Mutating a minibinder against peptidyl-tRNA hydrolase

The target is peptidyl-tRNA hydrolase from Actinomycetes.

Target sequence: MCCGCWRRNSLSVVDAEERVLPLVVRVERASPPTRTDALEAAARAVLFMVTTDEPEWRSAVDAWQGNRIRKVVRRARGAEWRRAEALPGLTVSQGSAEVRVYPPIPLDEWPRDLSRLQVSGTELADPEAPGAAHGAVVLLAPDVVMTAGKAMAQAGHAAQLGLWSLPDDVAGAWAAEGFPLAVRTASPAQWLAAVESGAPVVHDAGFTEVTPGSATATFVYPAAVSAE

Starting binder sequence: GADVDFDRVALVGISRDDPALLEDIRAFAREAGPNATLRFARLVGDDLTLVFALWPPGASPDDPKAILIMTLTREPQ

Computed backbone of the complex, before any changes:
Amino acid sequence: MCCGCWRRNSLSVVDAEERVLPLVVRVERASPPTRTDALEAAARAVLFMVTTDEPEWRSAVDAWQGNRIRKVVRRARGAEWRRAEALPGLTVSQGSAEVRVYPPIPLDEWPRDLSRLQVSGTELADPEAPGAAHGAVVLLAPDVVMTAGKAMAQAGHAAQLGLWSLPDDVAGAWAAEGFPLAVRTASPAQWLAAVESGAPVVHDAGFTEVTPGSATATFVYPAAVSAE
Amino acid sequence: GADVDFDRVALVGISRDDPALLEDIRAFAREAGPNATLRFARLVGDDLTLVFALWPPGASPDDPKAILIMTLTREPQ
Repeated sequence: MCCGCWRRNSLSVVDAEERVLPLVVRVERASPPTRTDALEAAARAVLFMVTTDEPEWRSAVDAWQGNRIRKVVRRARGAEWRRAEALPGLTVSQGSAEVRVYPPIPLDEWPRDLSRLQVSGTELADPEAPGAAHGAVVLLAPDVVMTAGKAMAQAGHAAQLGLWSLPDDVAGAWAAEGFPLAVRTASPAQWLAAVESGAPVVHDAGFTEVTPGSATATFVYPAAVSAE
Repeated sequence: GADVDFDRVALVGISRDDPALLEDIRAFAREAGPNATLRFARLVGDDLTLVFALWPPGASPDDPKAILIMTLTREPQ
């Protein structure tokens, strides 16, 4: 008899086919989001999806988290965005950015209104350096150059690892506030301090603009980051 | 698997300082079998979800063949 007395509700086995979490960032030509707003929106969107209590989405998220936790960022504008909004998902707004997240599904099963969107490689900029940040902070590695789409995926991954690393009460309070967080590029000193403290580190396994296995992001909480 | 390394498991809603709960999870990992590796555990209220990667002999740990999902409810004591 198990201590604590547990009743088994279900035991299911599903194929380990790779599910991919879709993220769609709204990028209108006249008013594109700032890079930092997009990264923060993407990270929060991942956190809202992985903590969903929607029954249909919960099952997809659970299966995805038992395997690789791959994320793909795509962009949408105008009618593309309106069609993406019509699909079941969650939109997170952060400053100038809107990012919509969907439950993880196998890439070949994505709805057409997602699968035909351009894979992100969009260049986004910050017209001004982002300000000081406190609380939950995703730190990007100081010497790694990433497109906005890649950085959104890496920031989302760092936030997810961060959520998993936090004590229950801290994670619960953070969730109750709507997962407020900041994304900032670390100075070399900030990066070293975070890594030495045992913060979770994201490594890129891709074949893109970074060396495979490179450390790209970490998560610290509580943190204080000065304005640049 | 029989010996869960909780530093390698994603825990949500589960305290690493709750040895009774962690031992229950180890018991469920043993029930899942020697070819099941716990990847993720979530407790919401009294509902526990355990997610295992299944890698039969000859498979890579990074490319499991199946995902086992076990859900349980804690009975009041």

Every structure and every verdict on binding here comes from computation, and none has been measured.

1. How does the starting binder fare with leucine in place of Phe28 (helix 1) and phenylalanine in place of Leu72 (strand 3)? Result: This mutant is a better predicted binder and becomes the current lead. Leu28 still packs on target Trp6 but gives up Cys2. Phe72 lies against target Trp6, Arg7 and Arg8, where leucine met Trp6 and Arg8. A large nonpolar ring may fill this site better, though either mutation could be responsible.

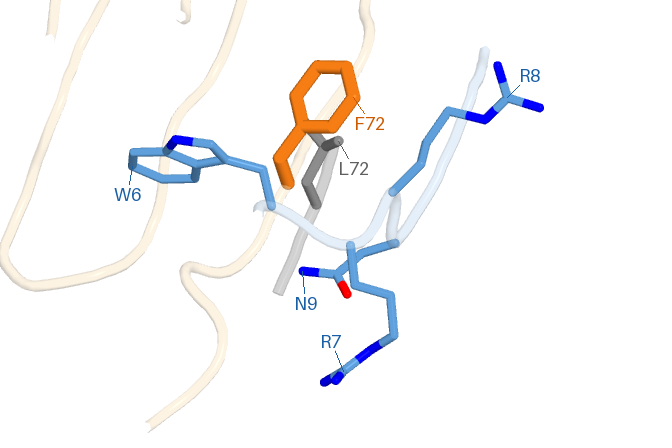
Phenylalanine in place of Leu72 beside target Trp6, Arg7, Arg8 and Asn9, with the old side chain gray, the new one orange and the target's residues blue. The close-ups each come from a single predicted structure, whose polar contacts are dashed; the description keeps to bonds found in a majority of the models.

2. What follows from histidine in place of both Leu11 (loop) and Arg39 (strand 1), with valine in place of Leu48 (strand 2)? Result: The binder is predicted to be poorer. Position 11 hardly reaches the target either way, and His39 adds a hydrogen bond to the backbone of target Gly66. Val48 still meets target Trp6, but binder Leu43 loses Trp6 and binder Ile67 loses target Ala63. Looser packing may outweigh the new bond.

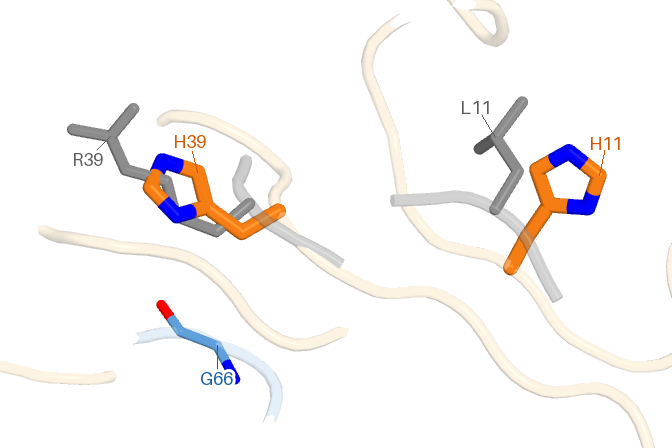
Histidine in place of Arg39 and Leu11, with target Gly66.

3. What happens with leucine in place of Ile69 and valine in place of Thr71 (strand 3), plus tyrosine in place of Glu75 (loop)? Result: This is a far poorer predicted binder, with no reliable docked structure. In the current lead, these residues form backbone hydrogen bonds along the target's strand, between Cys5 and Ser12. Valine lacks a polar group to offer target Ser10, and leucine favors strands less than isoleucine does, but the cause remains uncertain.

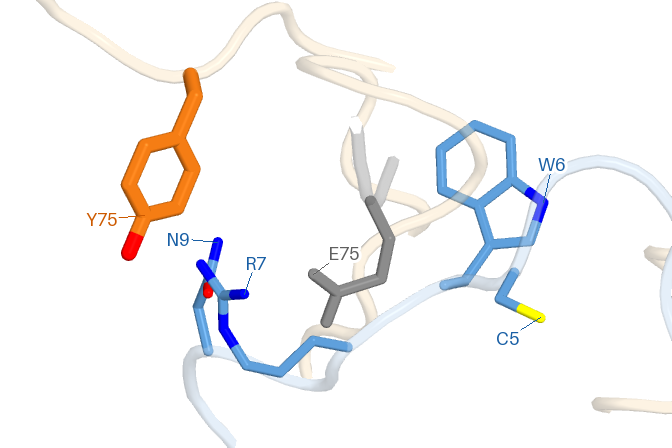
Tyrosine in place of Glu75, laid onto the earlier pose near target Cys5, Trp6, Arg7 and Asn9.

4. How does the binder respond to asparagine in place of Phe40 (strand 1) and glutamine in place of Arg74 (strand 3)? Result: A poorer predicted binder emerges. Gln74 keeps the contact with target Trp6. Phe40 packs on target Gln65 and Trp164, whereas the small, polar asparagine reaches only Gln65, so lost aromatic packing is a plausible cost.

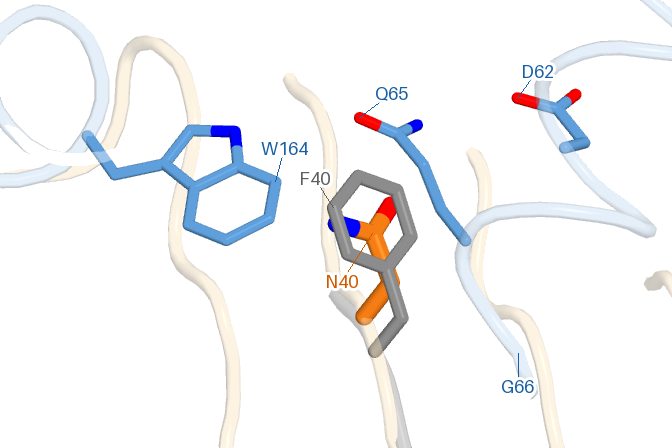
Asparagine in place of Phe40, with target Asp62, Gln65, Gly66 and Trp164.

5. What about aspartate in place of Ser15 (loop) and tyrosine in place of both Phe40 and Met70 (strand 3)? Result: The mutant is a poorer predicted binder. Position 15 makes no lasting contact. Tyr40 hydrogen-bonds to target Asp62 and Gln65 but leaves Trp164, while Tyr70 keeps target Leu11 and adds Arg8. The binder also loses Glu31's salt bridge to target Arg8 and Lys65's backbone bond to target Ala16. These losses may exceed the gains.

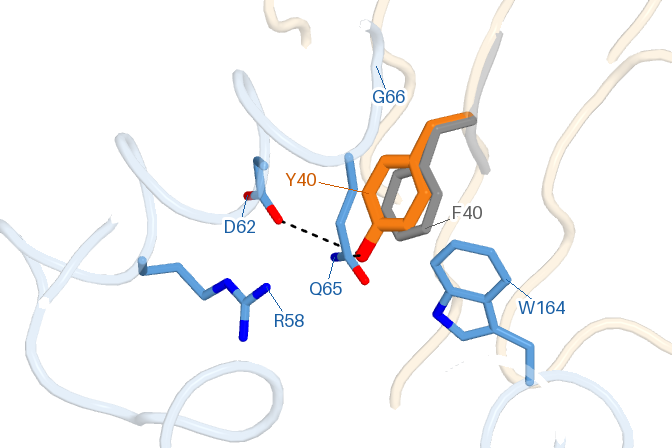
Tyrosine in place of Phe40, with target Arg58, Asp62, Gln65, Gly66 and Trp164.

6. What comes of proline in place of Ala10 (loop) and asparagine in place of Thr71? Result: Together they give a better predicted binder, now the current lead. Pro10 packs on target Trp164 as alanine did. Asn71 keeps the backbone pairing with target Asn9 and Ser10 and a side-chain bond to Ser10, though threonine's extra bond to the Ser10 backbone goes, as does binder Glu31's salt bridge. The contacts do not explain the gain; proline may stiffen the loop.

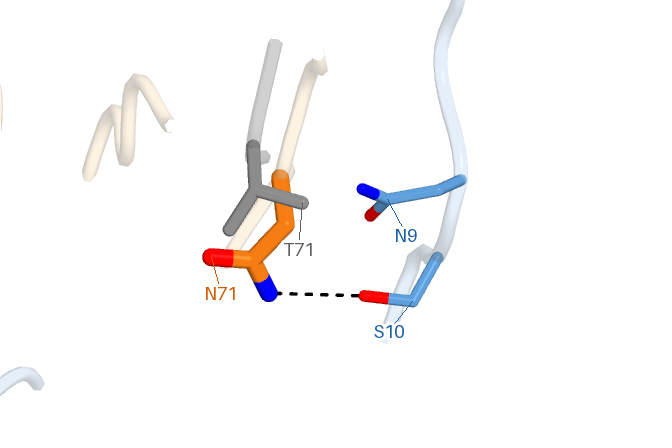
Asparagine in place of Thr71, with target Asn9 and Ser10.

7. What is the effect of lysine in place of both Arg39 and Leu43 (strand 1)? Result: Predicted binding is about unchanged, and the current lead stays. Lys39 still rests on target Gly66, and Lys43 on target Trp6. Lysine's hydrocarbon stem can probably stand in for the earlier side chains.

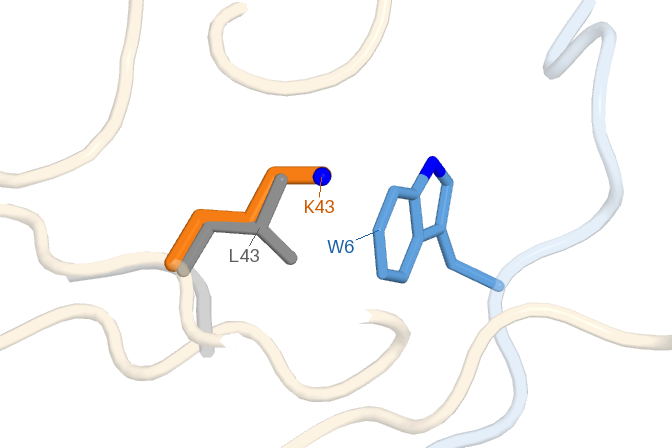
Lysine in place of Leu43, with target Trp6.

8. How does a mutant fare with tyrosine in place of Phe40 and isoleucine in place of both Leu68 (strand 3) and Arg74? Result: It is a poorer predicted binder. Ile68 keeps target Leu11, and Ile74 extends from target Trp6 to Met1 and Cys5. Tyr40 hydrogen-bonds to target Gln65 but again leaves Trp164. That recurring loss suggests the ring contact matters, although position 40 has never changed alone.

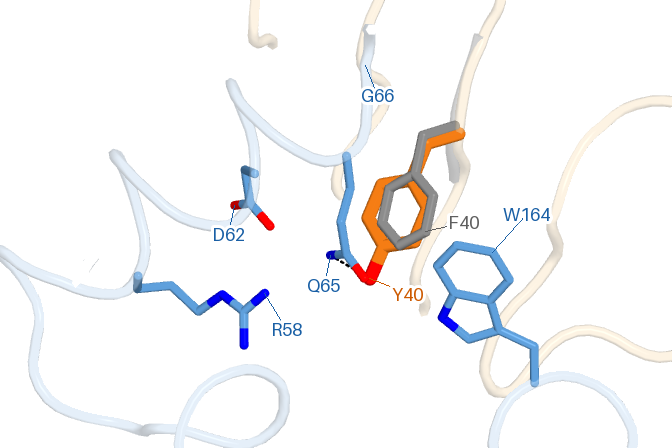
Tyrosine in place of Phe40, near target Arg58, Asp62, Gln65, Gly66 and Trp164.

9. What happens with histidine in place of Trp55 (loop) and tyrosine in place of Leu68? Result: The prediction is for a poorer binder. Neither residue at 55 holds onto the target. Tyr68 adds target Val13 to Leu11, and binder Arg42 gains a salt bridge to target Asp62. These gains leave the decline unexplained; perhaps tryptophan supports the binder's own fold.

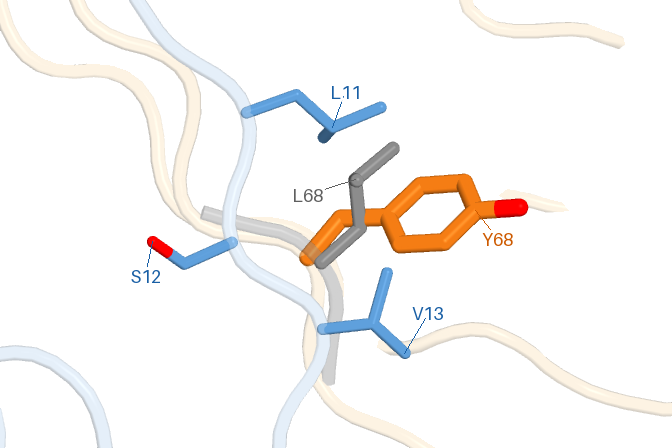
Tyrosine in place of Leu68, with target Leu11, Ser12 and Val13.

10. What follows from tyrosine in place of Asp47 (strand 2) and proline in place of Asn71? Result: The mutant is a far poorer predicted binder and cannot be placed confidently on the target. Asp47 only grazes target Asn9, whereas Asn71 pairs with the backbone of target Asn9 and Ser10. Proline has no backbone NH to donate, making it the likelier cause.

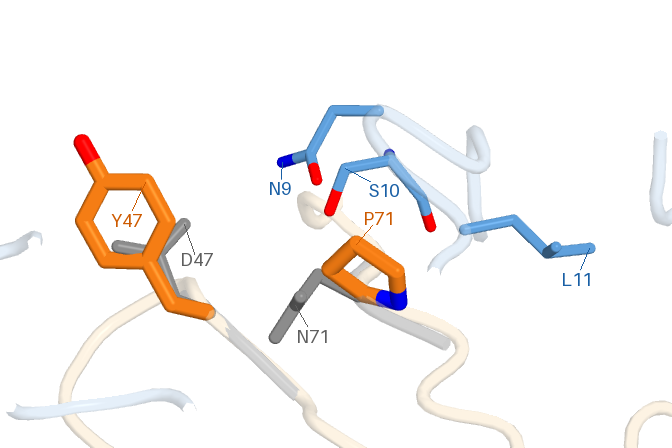
Proline in place of Asn71 and tyrosine in place of Asp47, laid onto the earlier pose near target Asn9, Ser10 and Leu11.

11. What about lysine in place of Leu48 and phenylalanine in place of Leu68? Result: A far poorer predicted binder results, without a trustworthy bound model. In the current lead, Leu48 packs on target Trp6 and Leu68 on target Leu11. Since the similarly bulky Tyr68 still docked, a charge at nonpolar position 48 is the stronger suspect.

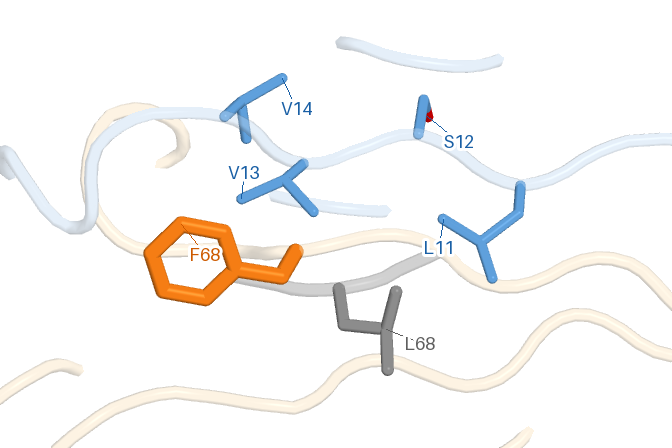
Phenylalanine in place of Leu68, laid onto the earlier pose near target Leu11, Ser12, Val13 and Val14.

12. How does the binder respond to lysine in place of Arg39, tryptophan in place of Ala66 (strand 3) and isoleucine in place of Glu75? Result: This better predicted binder takes over as the current lead. Lys39 stays on target Gly66. Trp66 packs on target Val13, which alanine only brushed. Ile75 gives up the salt bridge to target Arg7 but keeps the backbone bond to Cys5 and the packing on Cys5, Trp6 and Arg7. Added nonpolar surface at both ends of the strand may account for the gain.

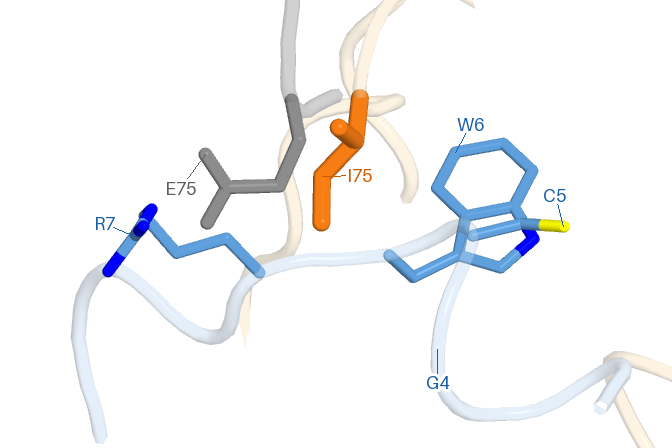
Isoleucine in place of Glu75, with target Gly4, Cys5, Trp6 and Arg7.

13. What comes of glutamate in place of both Asp24 (helix 1) and Arg42 (strand 1), with arginine in place of Lys65 (strand 3)? Result: The binder is predicted to be far poorer, and its placement is uncertain. In the current lead, Asp24 hydrogen-bonds to target Trp6, Lys65 pairs with the backbone of target Ala16, and Arg42 sits near the like-charged target Arg58. Glu42 might relieve that repulsion yet repel nearby target Asp62, and the longer Glu24 might misalign the bond to Trp6.

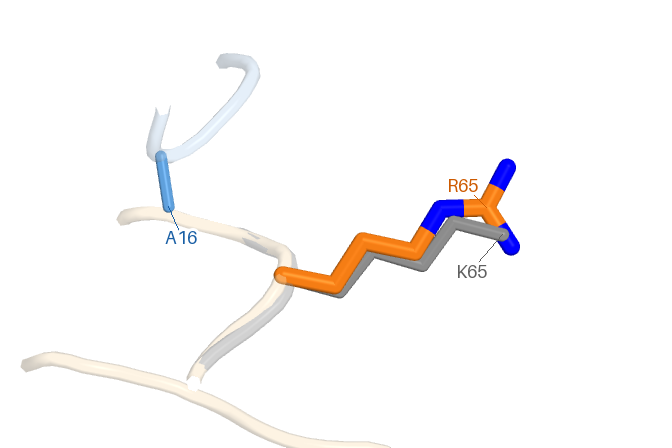
Arginine in place of Lys65, laid onto the earlier pose near target Ala16.

14. What is the effect of glutamate in place of Ala20 (helix 1), alanine in place of Trp66 and tyrosine in place of Phe72? Result: They make a far poorer predicted binder. Position 20 has no stable target contact, and Tyr72 meets target Trp6, Arg7 and Arg8 as phenylalanine did. Ala66 loses the firm packing on target Val13. That probably hurts, and the added hydroxyl at 72 may fit badly too.

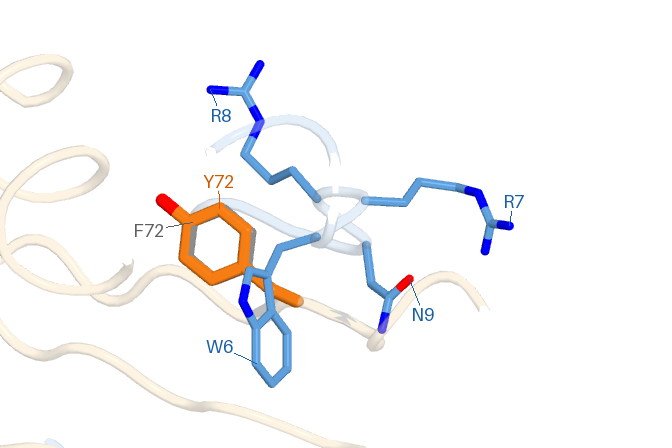
Tyrosine in place of Phe72, with target Trp6, Arg7, Arg8 and Asn9.

15. What happens with phenylalanine in place of Pro10, glutamate in place of Asp46 (loop) and alanine in place of Arg74? Result: This mutant is a far poorer predicted binder. Phe10 keeps target Trp164 and adds Leu161, position 46 still just skims target Trp6, and Ala74 still touches Trp6. The contacts offer no clear reason, though a looser loop or thinner cover over Trp6 could contribute.

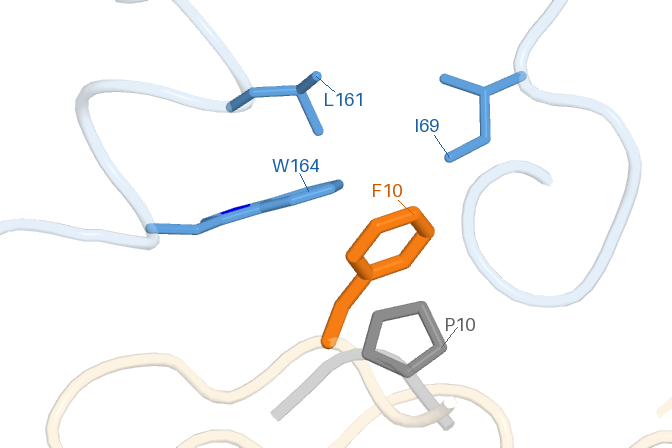
Phenylalanine in place of Pro10, with target Ile69, Leu161 and Trp164.

16. How does the binder fare with glutamine in place of Trp66 and leucine in place of Phe72? Result: It is a poorer predicted binder. Gln66 still meets target Val13, and Leu72 still meets target Trp6, Arg7 and Arg8. With the same partners retained, the broad aromatic faces may be what is missed.

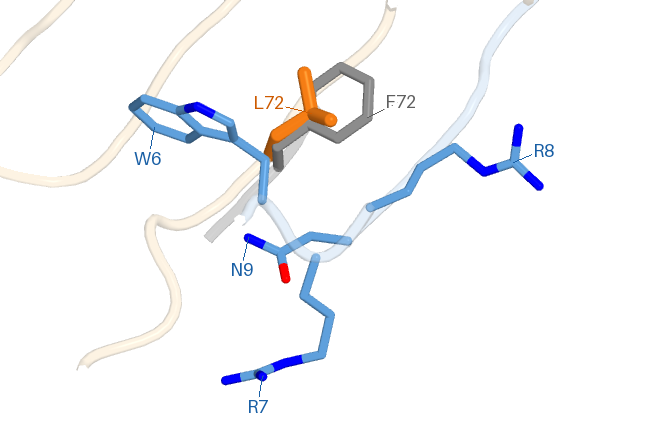
Leucine in place of Phe72, with target Trp6, Arg7, Arg8 and Asn9.

The best design is mutant 12, a far better predicted binder than the start, with a confidently modelled interface. It carries Pro10, Leu28, Lys39, Trp66, Asn71, Phe72 and Ile75.

Final binder sequence: GADVDFDRVPLVGISRDDPALLEDIRALAREAGPNATLKFARLVGDDLTLVFALWPPGASPDDPKWILIMNFTRIPQ

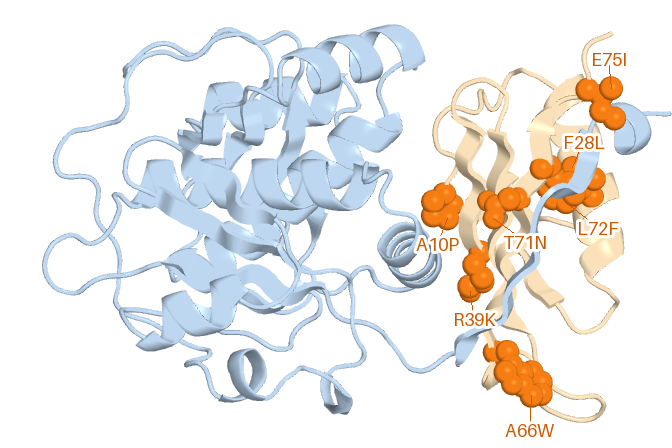
The whole final complex, with the target pale blue, the binder pale orange and side chains that differ from the start as orange spheres.

The predictions favor a binder whose strand 3 pairs with the target's strand from Cys5 to Ala16, through the backbone at binder positions 65, 67, 69, 71, 73 and 75. Around target Trp6, they favor binder Phe72, leucines at 21, 28 and 48, a hydrogen bond from Asp24, the long Arg74 and nonpolar Ile75. They also favor binder Trp66 on target Val13, Leu68 on target Leu11, polar Asn71 at target Ser10, and Pro10 and Phe40 against target Trp164. Binder positions 39 and 43 tolerate lysine.

The changes to avoid appear to be proline within the paired strand, charge at 48, polar substitutes for Phe40, and smaller side chains at 66 and 72. Extra hydrogen bonds or salt bridges do not ensure better predicted binding. Because every mutant combines mutations, each single-position preference remains an inference.